The target is a NIF system FeS cluster assembly NifU C-terminal domain-containing protein.

Target sequence: MKERVQEVLNKIRPGLQADGGDVELIDVTEDGVVKVRLQGACGGCPMAQMTLKNGIEKTLKEEIPEVKRVENV

Starting nanobody, numbered sequentially along the chain: QVQLQQSGGGLVQAGGSLRLSCAASGRTDGVFASGWFRQAPGKEREFVGGIDLVDGSTTYADSVRGRFTISRDDAKATVYLQMNSLKPEDTAVYYCATNRFIVTPSGARMRTIWGQGTQVTVSS

This is the structural model for those sequences.
């Protein structure tokens, strides 16, 4: 599962990098919790954190039904 | 695109209350969070509070925690900031903002949309 999650995140990262941010995959638990770290411009604003967490979660669930939720760590 | 229209604000005595409104119109796909910022004269704009539009959770700056409350009316596409126990230090132009997250074939983009600003003045 972790490799599949990383592949999906890699599609998202170029757009975030263009805006001065990024996302790092930290862990994928056995029960489908995906732990990420939002970096740069994406990591400093609570609204950006909420938006990216929910947007990444929606995208991951569409590609990988086993994903339960995304957490920003 | 998304447009934000603010209303409310004005002059109030210390200890008083005001409610600000932020109504969204246009395309709302990819809108997952909304919030409030403020800017006092000669200072940098600061975060006041935000709401996760998916799970309803809220976050507040320490300076306003316990005094300000964010709520929403989904039918009206409107987010509110209830400001209680106002202090002269709360005097500022208040801005609502929303983030929109868009996934395209070339990747993902996040954009911030700002309201026009509303003056809040708290007299002592």
């Amino acid at each position: 599962m972790k490799e599949r999650v990383q592949e999906v995140l890699n599609k998202i990262r170029p757009g975030l990098q263009a805006d001065g941010g990024d996302v790092e995959l930290i862990d994928v638990t056995e029960d489908g919790v995906v732990k990420v770290r939002l970096q740069g411009a994406c990591g400093g604003c609570p609204m950006a954190q909420m938006t990216l967490k929910n947007g990444i979660e929606k995208t991951l669930k569409e590609e990988i039904p086993e994903v339960k939720r995304v957490e920003n760590v | 695109q998304v447009q934000l229209q603010q209303s409310g604000g004005g002059l109030v005595q210390a200890g008083g209350s005001l409610r600000l409104s932020c109504a969204a119109s246009g395309r709302t796909d990819g809108v997952f969070a909304s919030g409030w910022f403020r800017q006092a004269p000669g200072k940098e704009r600061e975060f006041v509070g935000g709401i996760d539009l998916v799970d309803g959770s809220t976050t507040y700056a320490d300076s306003v925690r316990g005094r300000f409350t964010i709520s929403r009316d989904d039918a009206k596409a409107t987010v509110y900031l209830q400001m209680n126990s106002l202090k002269p230090e709360d005097t500022a132009v208040y801005y609502c903002a929303t983030n929109r997250f868009i996934v395209t074939p070339s990747g993902a983009r996040m954009r911030t949309i700002w309201g026009q600003g509303t003056q809040v003045t708290v007299s002592s």

Every structure and effect described here comes from a computer model's assessment of the interface, not from measurement.

## Trial 1: G35M and M110Y

The binder's G35, in CDR1, grazes the target's M47, while M110, in CDR3, packs against its A48, T51 and L52. How do G35M and M110Y change predicted engagement with the target?

They weaken it. M35 reaches M47, but the binder's F37 loses that contact. Y110 leaves the methionine's spot for the target's G15, L16 and D19, and hydrogen-bonds to T51. Either larger side chain may disturb the existing fit, so the starting design remains the template.

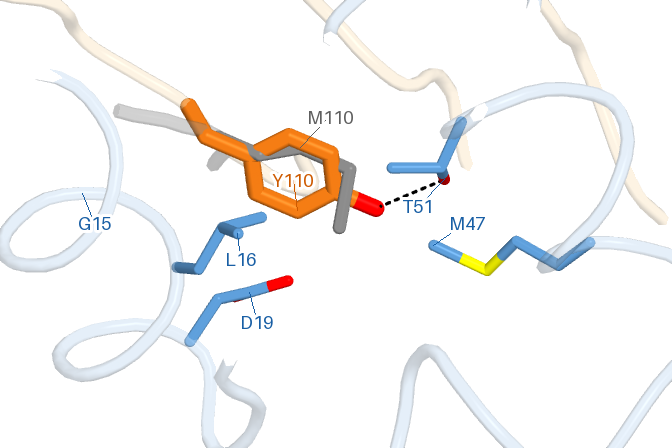
M110Y near target G15, L16, D19, M47 and T51, with the old binder overlaid on the new pose, the old side chain gray, the new one orange and target residues blue. In every panel, a dashed line is a polar contact in that particular model; some don't hold up in repeat predictions, and the text doesn't count them.

## Trial 2: F32Y and F101R

F32, in CDR1, lies against the target's helical residues T51, N54, G55 and K58. F101, in CDR3, touches target L52 and G55. With F32Y and F101R, is the binder predicted to hold more tightly than the template?

No, less tightly, and the pose shifts. R101 forms a salt bridge with target E62 and a hydrogen bond to T59, but leaves L52 and brings its positive charge close to K58, which Y32 no longer touches. Lost hydrophobic packing and charge repulsion may outweigh the new bonds.

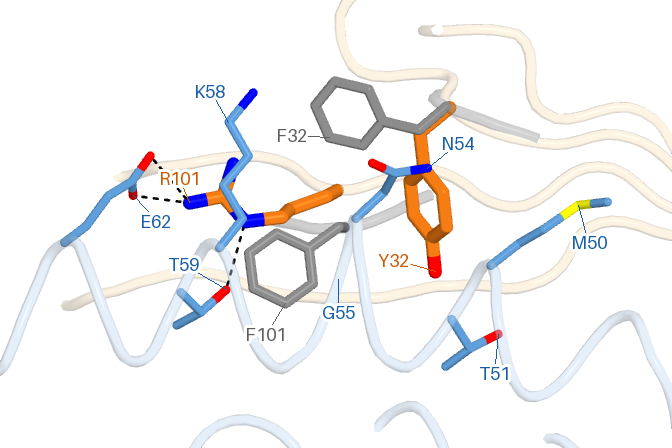
F101R and F32Y near target T51, N54, G55, K58, T59 and E62, with the old binder overlaid on the new pose.

## Trial 3: F32Y and A108S

F32Y now comes with A108S, which replaces a CDR3 alanine resting on the target's I12. Does this pair make the modelled association less stable?

No, it becomes far more stable, and this design is the new template. Y32 keeps all of the phenylalanine's contacts. S108 still packs on I12 and adds a hydrogen bond to its backbone, while the binder's V103 settles against target I12 and T59. A better-anchored CDR3 is a plausible reason, though the credit cannot be divided between the substitutions.

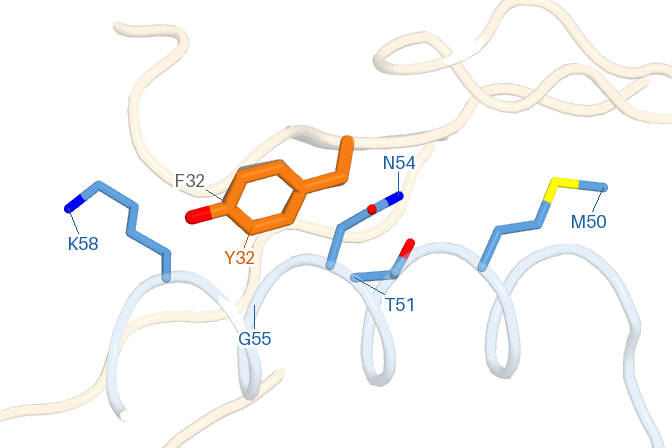
F32Y beside target M50, T51, N54, G55 and K58.

## Trial 4: G30N and S108A

G30, in CDR1, has no steady target contact, whereas S108 bonds to the backbone of the target's I12. What do G30N and S108A do to predicted affinity?

They lower it sharply. N30 finds no partner. A108 makes backbone hydrogen bonds with target I12 and L16, but the binder's V103 loses I12 and T59, and Y32 loses K58. The serine's hydroxyl may help position CDR3, although losing a flexible glycine could also be costly.

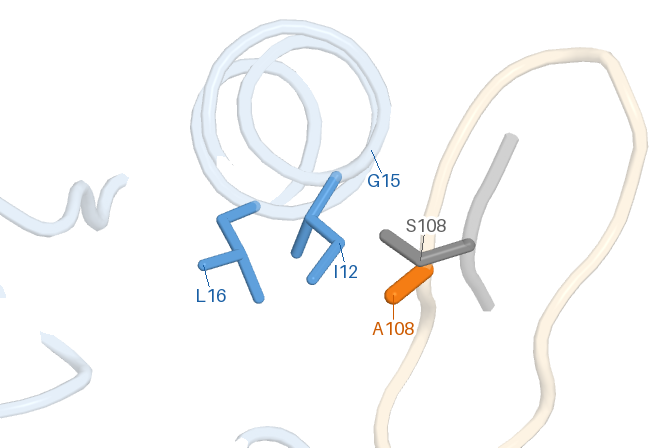
S108A beside target I12, G15 and L16.

## Trial 5: V31T

V31 sits next to Y32 in CDR1 and makes no lasting contact with the target. Is modelled binding tighter, looser or the same with V31T?

Much looser. T31 does not engage the target either, and the small changes elsewhere, including the binder's V103 leaving target T59, do not explain so large a drop. Perhaps the nonpolar valine supports the loop's shape.

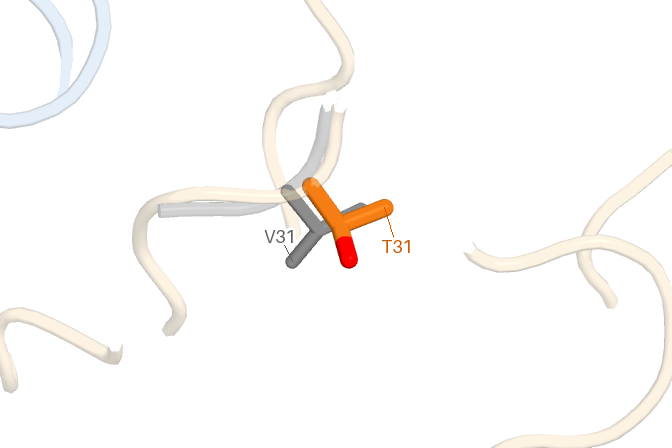
V31T, with no target residue close enough to be drawn.

## Trial 6: Y32W

The template's Y32 lies along the target's T51, N54, G55 and K58. How does Y32W affect predicted engagement?

It weakens it. Tryptophan touches the same residues, so the contacts offer no explanation. Its larger ring system may simply fit this stretch of helix less comfortably.

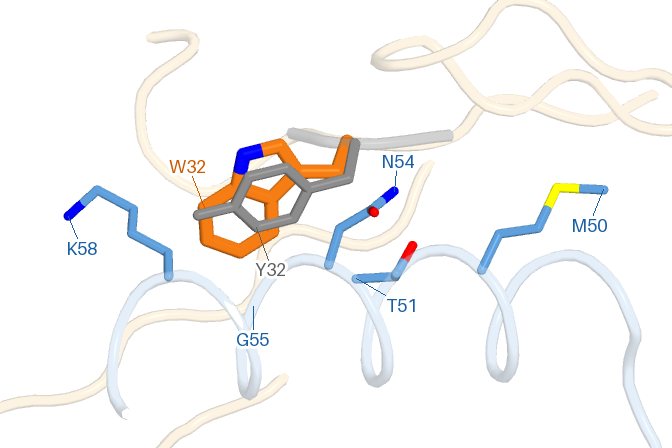
Y32W beside target M50, T51, N54, G55 and K58.

## Trial 7: S34M

S34, in CDR1, only brushes the target's M47. Is the S34M variant expected to bind more tightly than the template?

Yes, more tightly, and it becomes the template, carrying Y32 and S108 with it. M34 also hardly touches M47, but the binder's F101 gains a contact with target T51. The benefit is probably indirect, perhaps from better packing inside the nanobody that steadies its loops.

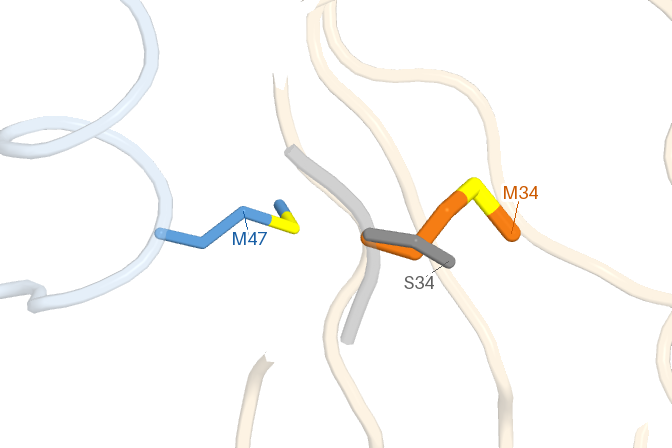
S34M near target M47.

## Trial 8: Y32I

Y32I puts a branched aliphatic side chain where the tyrosine ring covers the target helix from T51 to K58. Does it destabilize the predicted association?

Yes, severely. The model gives no reliable pose, so there are no new contacts to read. Hydrophobicity alone seems insufficient here: a flat ring can lie over the target's G55, which has no side chain, in a way isoleucine probably cannot.

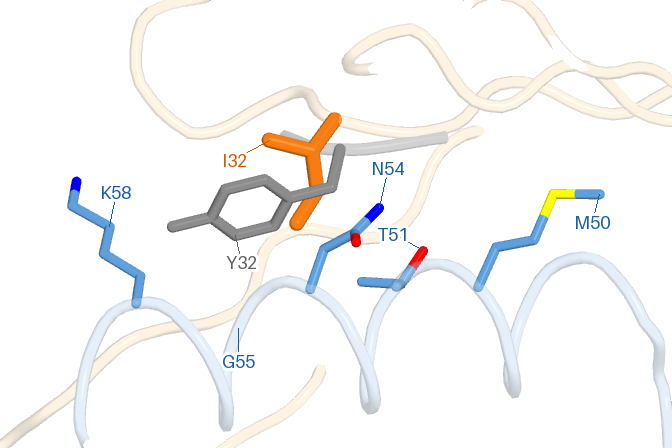
Y32I with target M50, T51, N54, G55 and K58.

## Trial 9: Y32Q and V103I

Y32 spans that same helical patch, and V103, in CDR3, touches the target's I12 and T59. Where do Y32Q and V103I take predicted affinity?

Far down. Q32 hydrogen-bonds to target N54 and the backbone of G55, but gives up T51 and K58. I103 keeps the valine's contacts, while S108 stops packing on I12. The missing ring is a likely cause, though V103I may contribute.

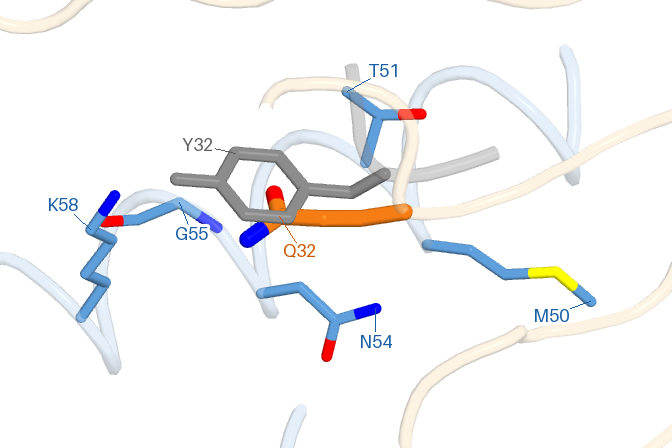
Y32Q beside target M50, T51, N54, G55 and K58.

## Trial 10: V54T and A97P

The binder's V54, in CDR2, packs against the target's N54, and A97, at the base of CDR3, against its M47. What is the model's verdict on V54T with A97P: tighter, looser or the same?

Considerably looser. T54 adds a hydrogen bond to N54, but P97 nearly loses M47. The binder's framework residue F37 lets go of target C45 and M47, and F101 leaves T51. Proline may distort the backbone beside M47, though its effect is not isolated.

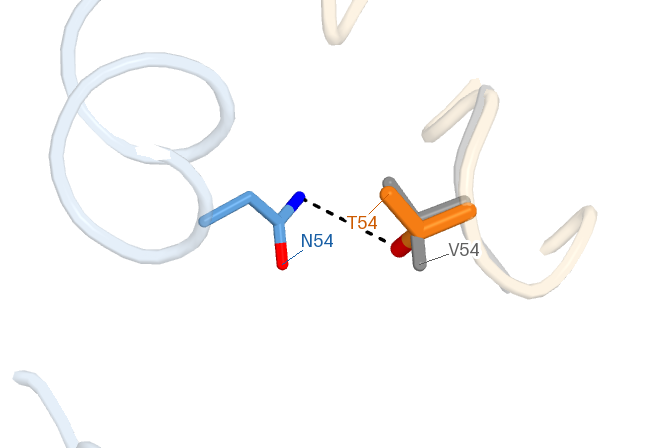
V54T beside target N54.

## Trial 11: Y32H

Y32H swaps the tyrosine on target T51, N54, G55 and K58 for a smaller, more polar ring. How does computed engagement respond?

It weakens. H32 keeps T51 and N54 but misses G55 and K58, and the binder's F101 loses T51. Histidine seems to preserve part of the ring packing while being too short to cover the patch.

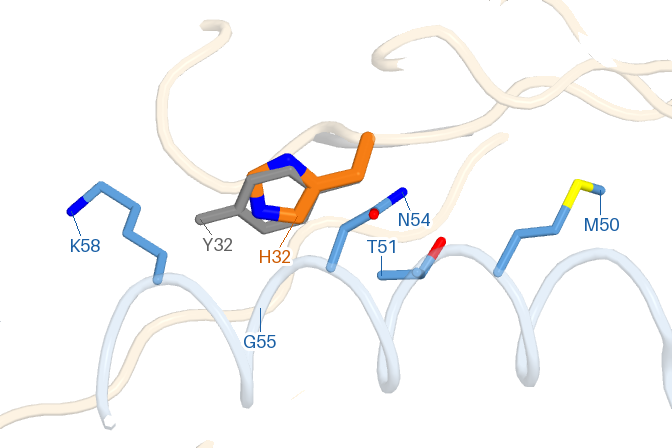
Y32H beside target M50, T51, N54, G55 and K58.

## Trial 12: V54M

The binder's V54 has the target's N54 as its only partner. Does V54M give tighter predicted binding than the template?

No, it is about as tight, and the template keeps its valine. M54 packs on N54 and reaches nothing new, suggesting that this position tolerates extra length without profiting from it.

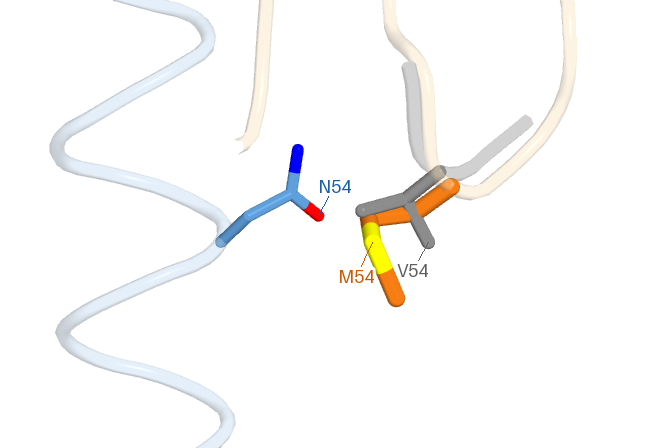
V54M beside target N54.

## Trial 13: Y32T and G35Y

Y32T shrinks the side chain on the target's T51 to K58 patch, while G35Y enlarges a residue that barely reaches its M47. Is the modelled complex less stable for it?

Yes, far less, and no dependable pose emerges. Threonine, like isoleucine, is branched and lacks a ring, while tyrosine at 35 could crowd M47. Either might be responsible.

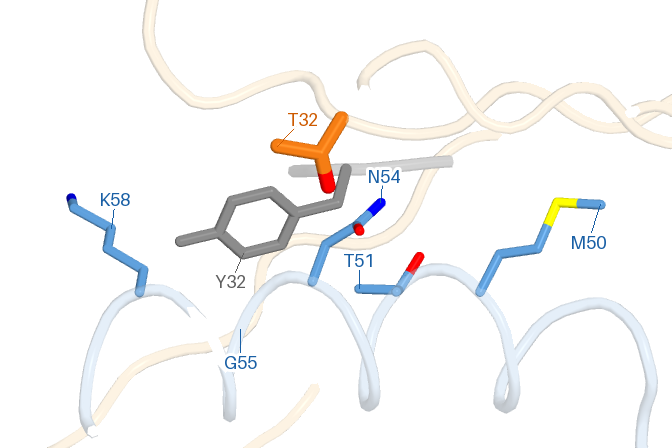
Y32T with target M50, T51, N54, G55 and K58.

## Trial 14: T98N

T98, in CDR3, makes only glancing contact with the target's M47. What does T98N do to expected affinity?

It lowers it. N98 stays just as peripheral, but the binder's F101 loses target T51. Threonine's branched side chain may help hold the base of the loop in shape.

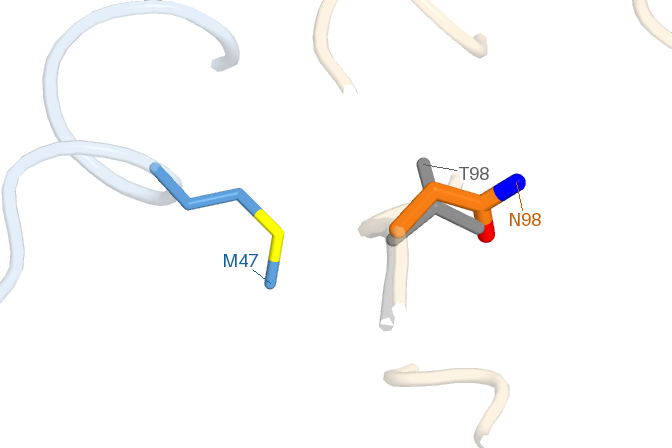
T98N near target M47.

## Trial 15: A97L

The binder's A97 shares the target's M47 with F37. Does the prediction for A97L come out tighter, looser or the same?

Looser. L97 packs on M47 and the binder's F47 gains that contact, but F37 loses both target C45 and M47, as it did with proline at 97. Alanine probably leaves the room F37 needs to reach them.

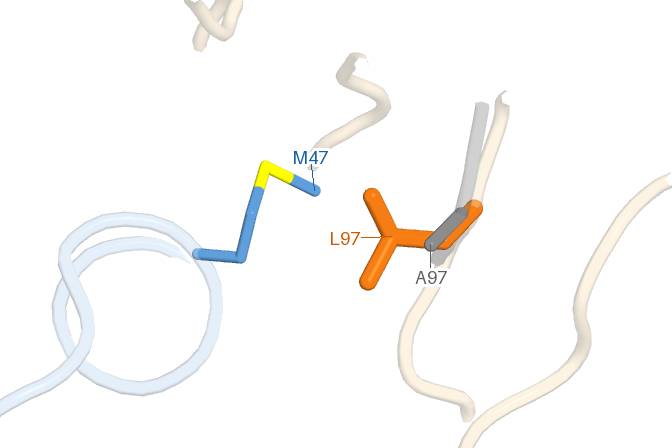
A97L beside target M47.

## Trial 16: D52L and M110W

The binder's D52, in CDR2, packs on target M50 and hydrogen-bonds to N54, while M110 now touches only target L52. How do D52L and M110W alter predicted engagement?

They weaken it greatly. W110 spreads over target L16, D19, A48, T51 and L52 and hydrogen-bonds to D19. However, the leucine cannot make the aspartate's hydrogen bond, the binder's V54 loses N54, and F101 loses T51. The missing polar anchor, the added bulk or both may be to blame.

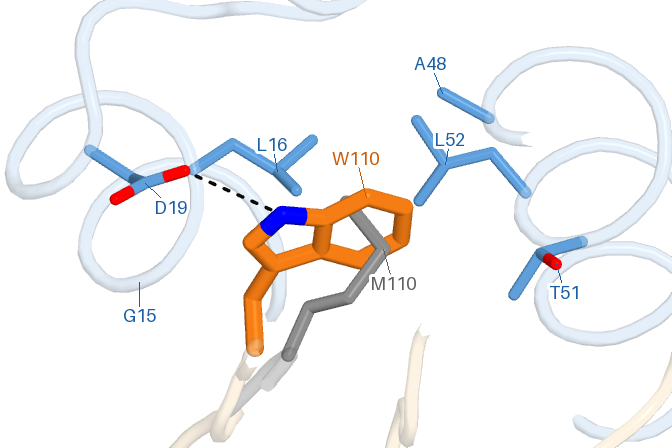
M110W beside target G15, L16, D19, A48, T51 and L52.

## What this target wants

The best design is the template from trial 7, carrying F32Y, S34M and A108S. It has a confidently modelled interface and is predicted to bind far better than the starting nanobody.

Final sequence: QVQLQQSGGGLVQAGGSLRLSCAASGRTDGVYAMGWFRQAPGKEREFVGGIDLVDGSTTYADSVRGRFTISRDDAKATVYLQMNSLKPEDTAVYYCATNRFIVTPSGSRMRTIWGQGTQVTVSS

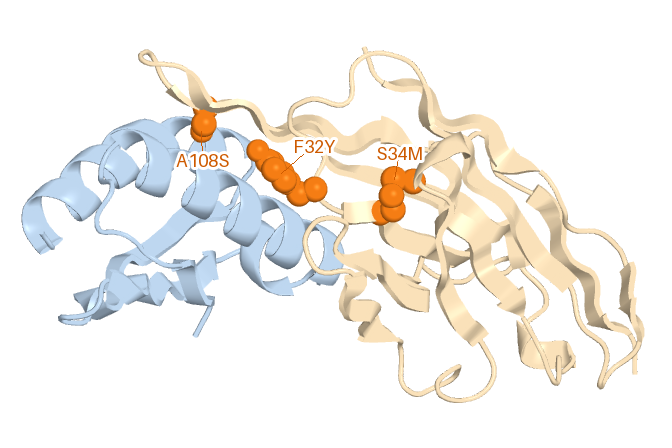
The whole final complex, with the target pale blue, the binder pale orange and the side chains that differ from the start as orange spheres.

The predictions favor a tyrosine-sized aromatic ring at binder position 32, lying along target T51, N54, G55 and K58. Tryptophan and histidine fall short, and designs with no ring there fare much worse.

In CDR3, they favor hydrophobic F101, V103 and M110 against the target's I12, T51, L52, G55 and T59, with a small hydrogen-bonding serine at 108 beside I12. Around target M47, they prefer a small A97 that leaves room for F37, while the binder's F47 covers P46. The best design also keeps A33 and D52 on target M50, with D52 hydrogen-bonded to N54. Binder position 54 accepts valine or methionine.

Residues with little or no target contact matter too: the predictions favor V31, M34 and T98. Arginine at 101, proline at 97, large side chains at 35 and aromatics at 110 all look best avoided, although each appears only alongside another substitution. Extra contacts or hydrogen bonds often fail to improve predicted binding when existing packing is lost.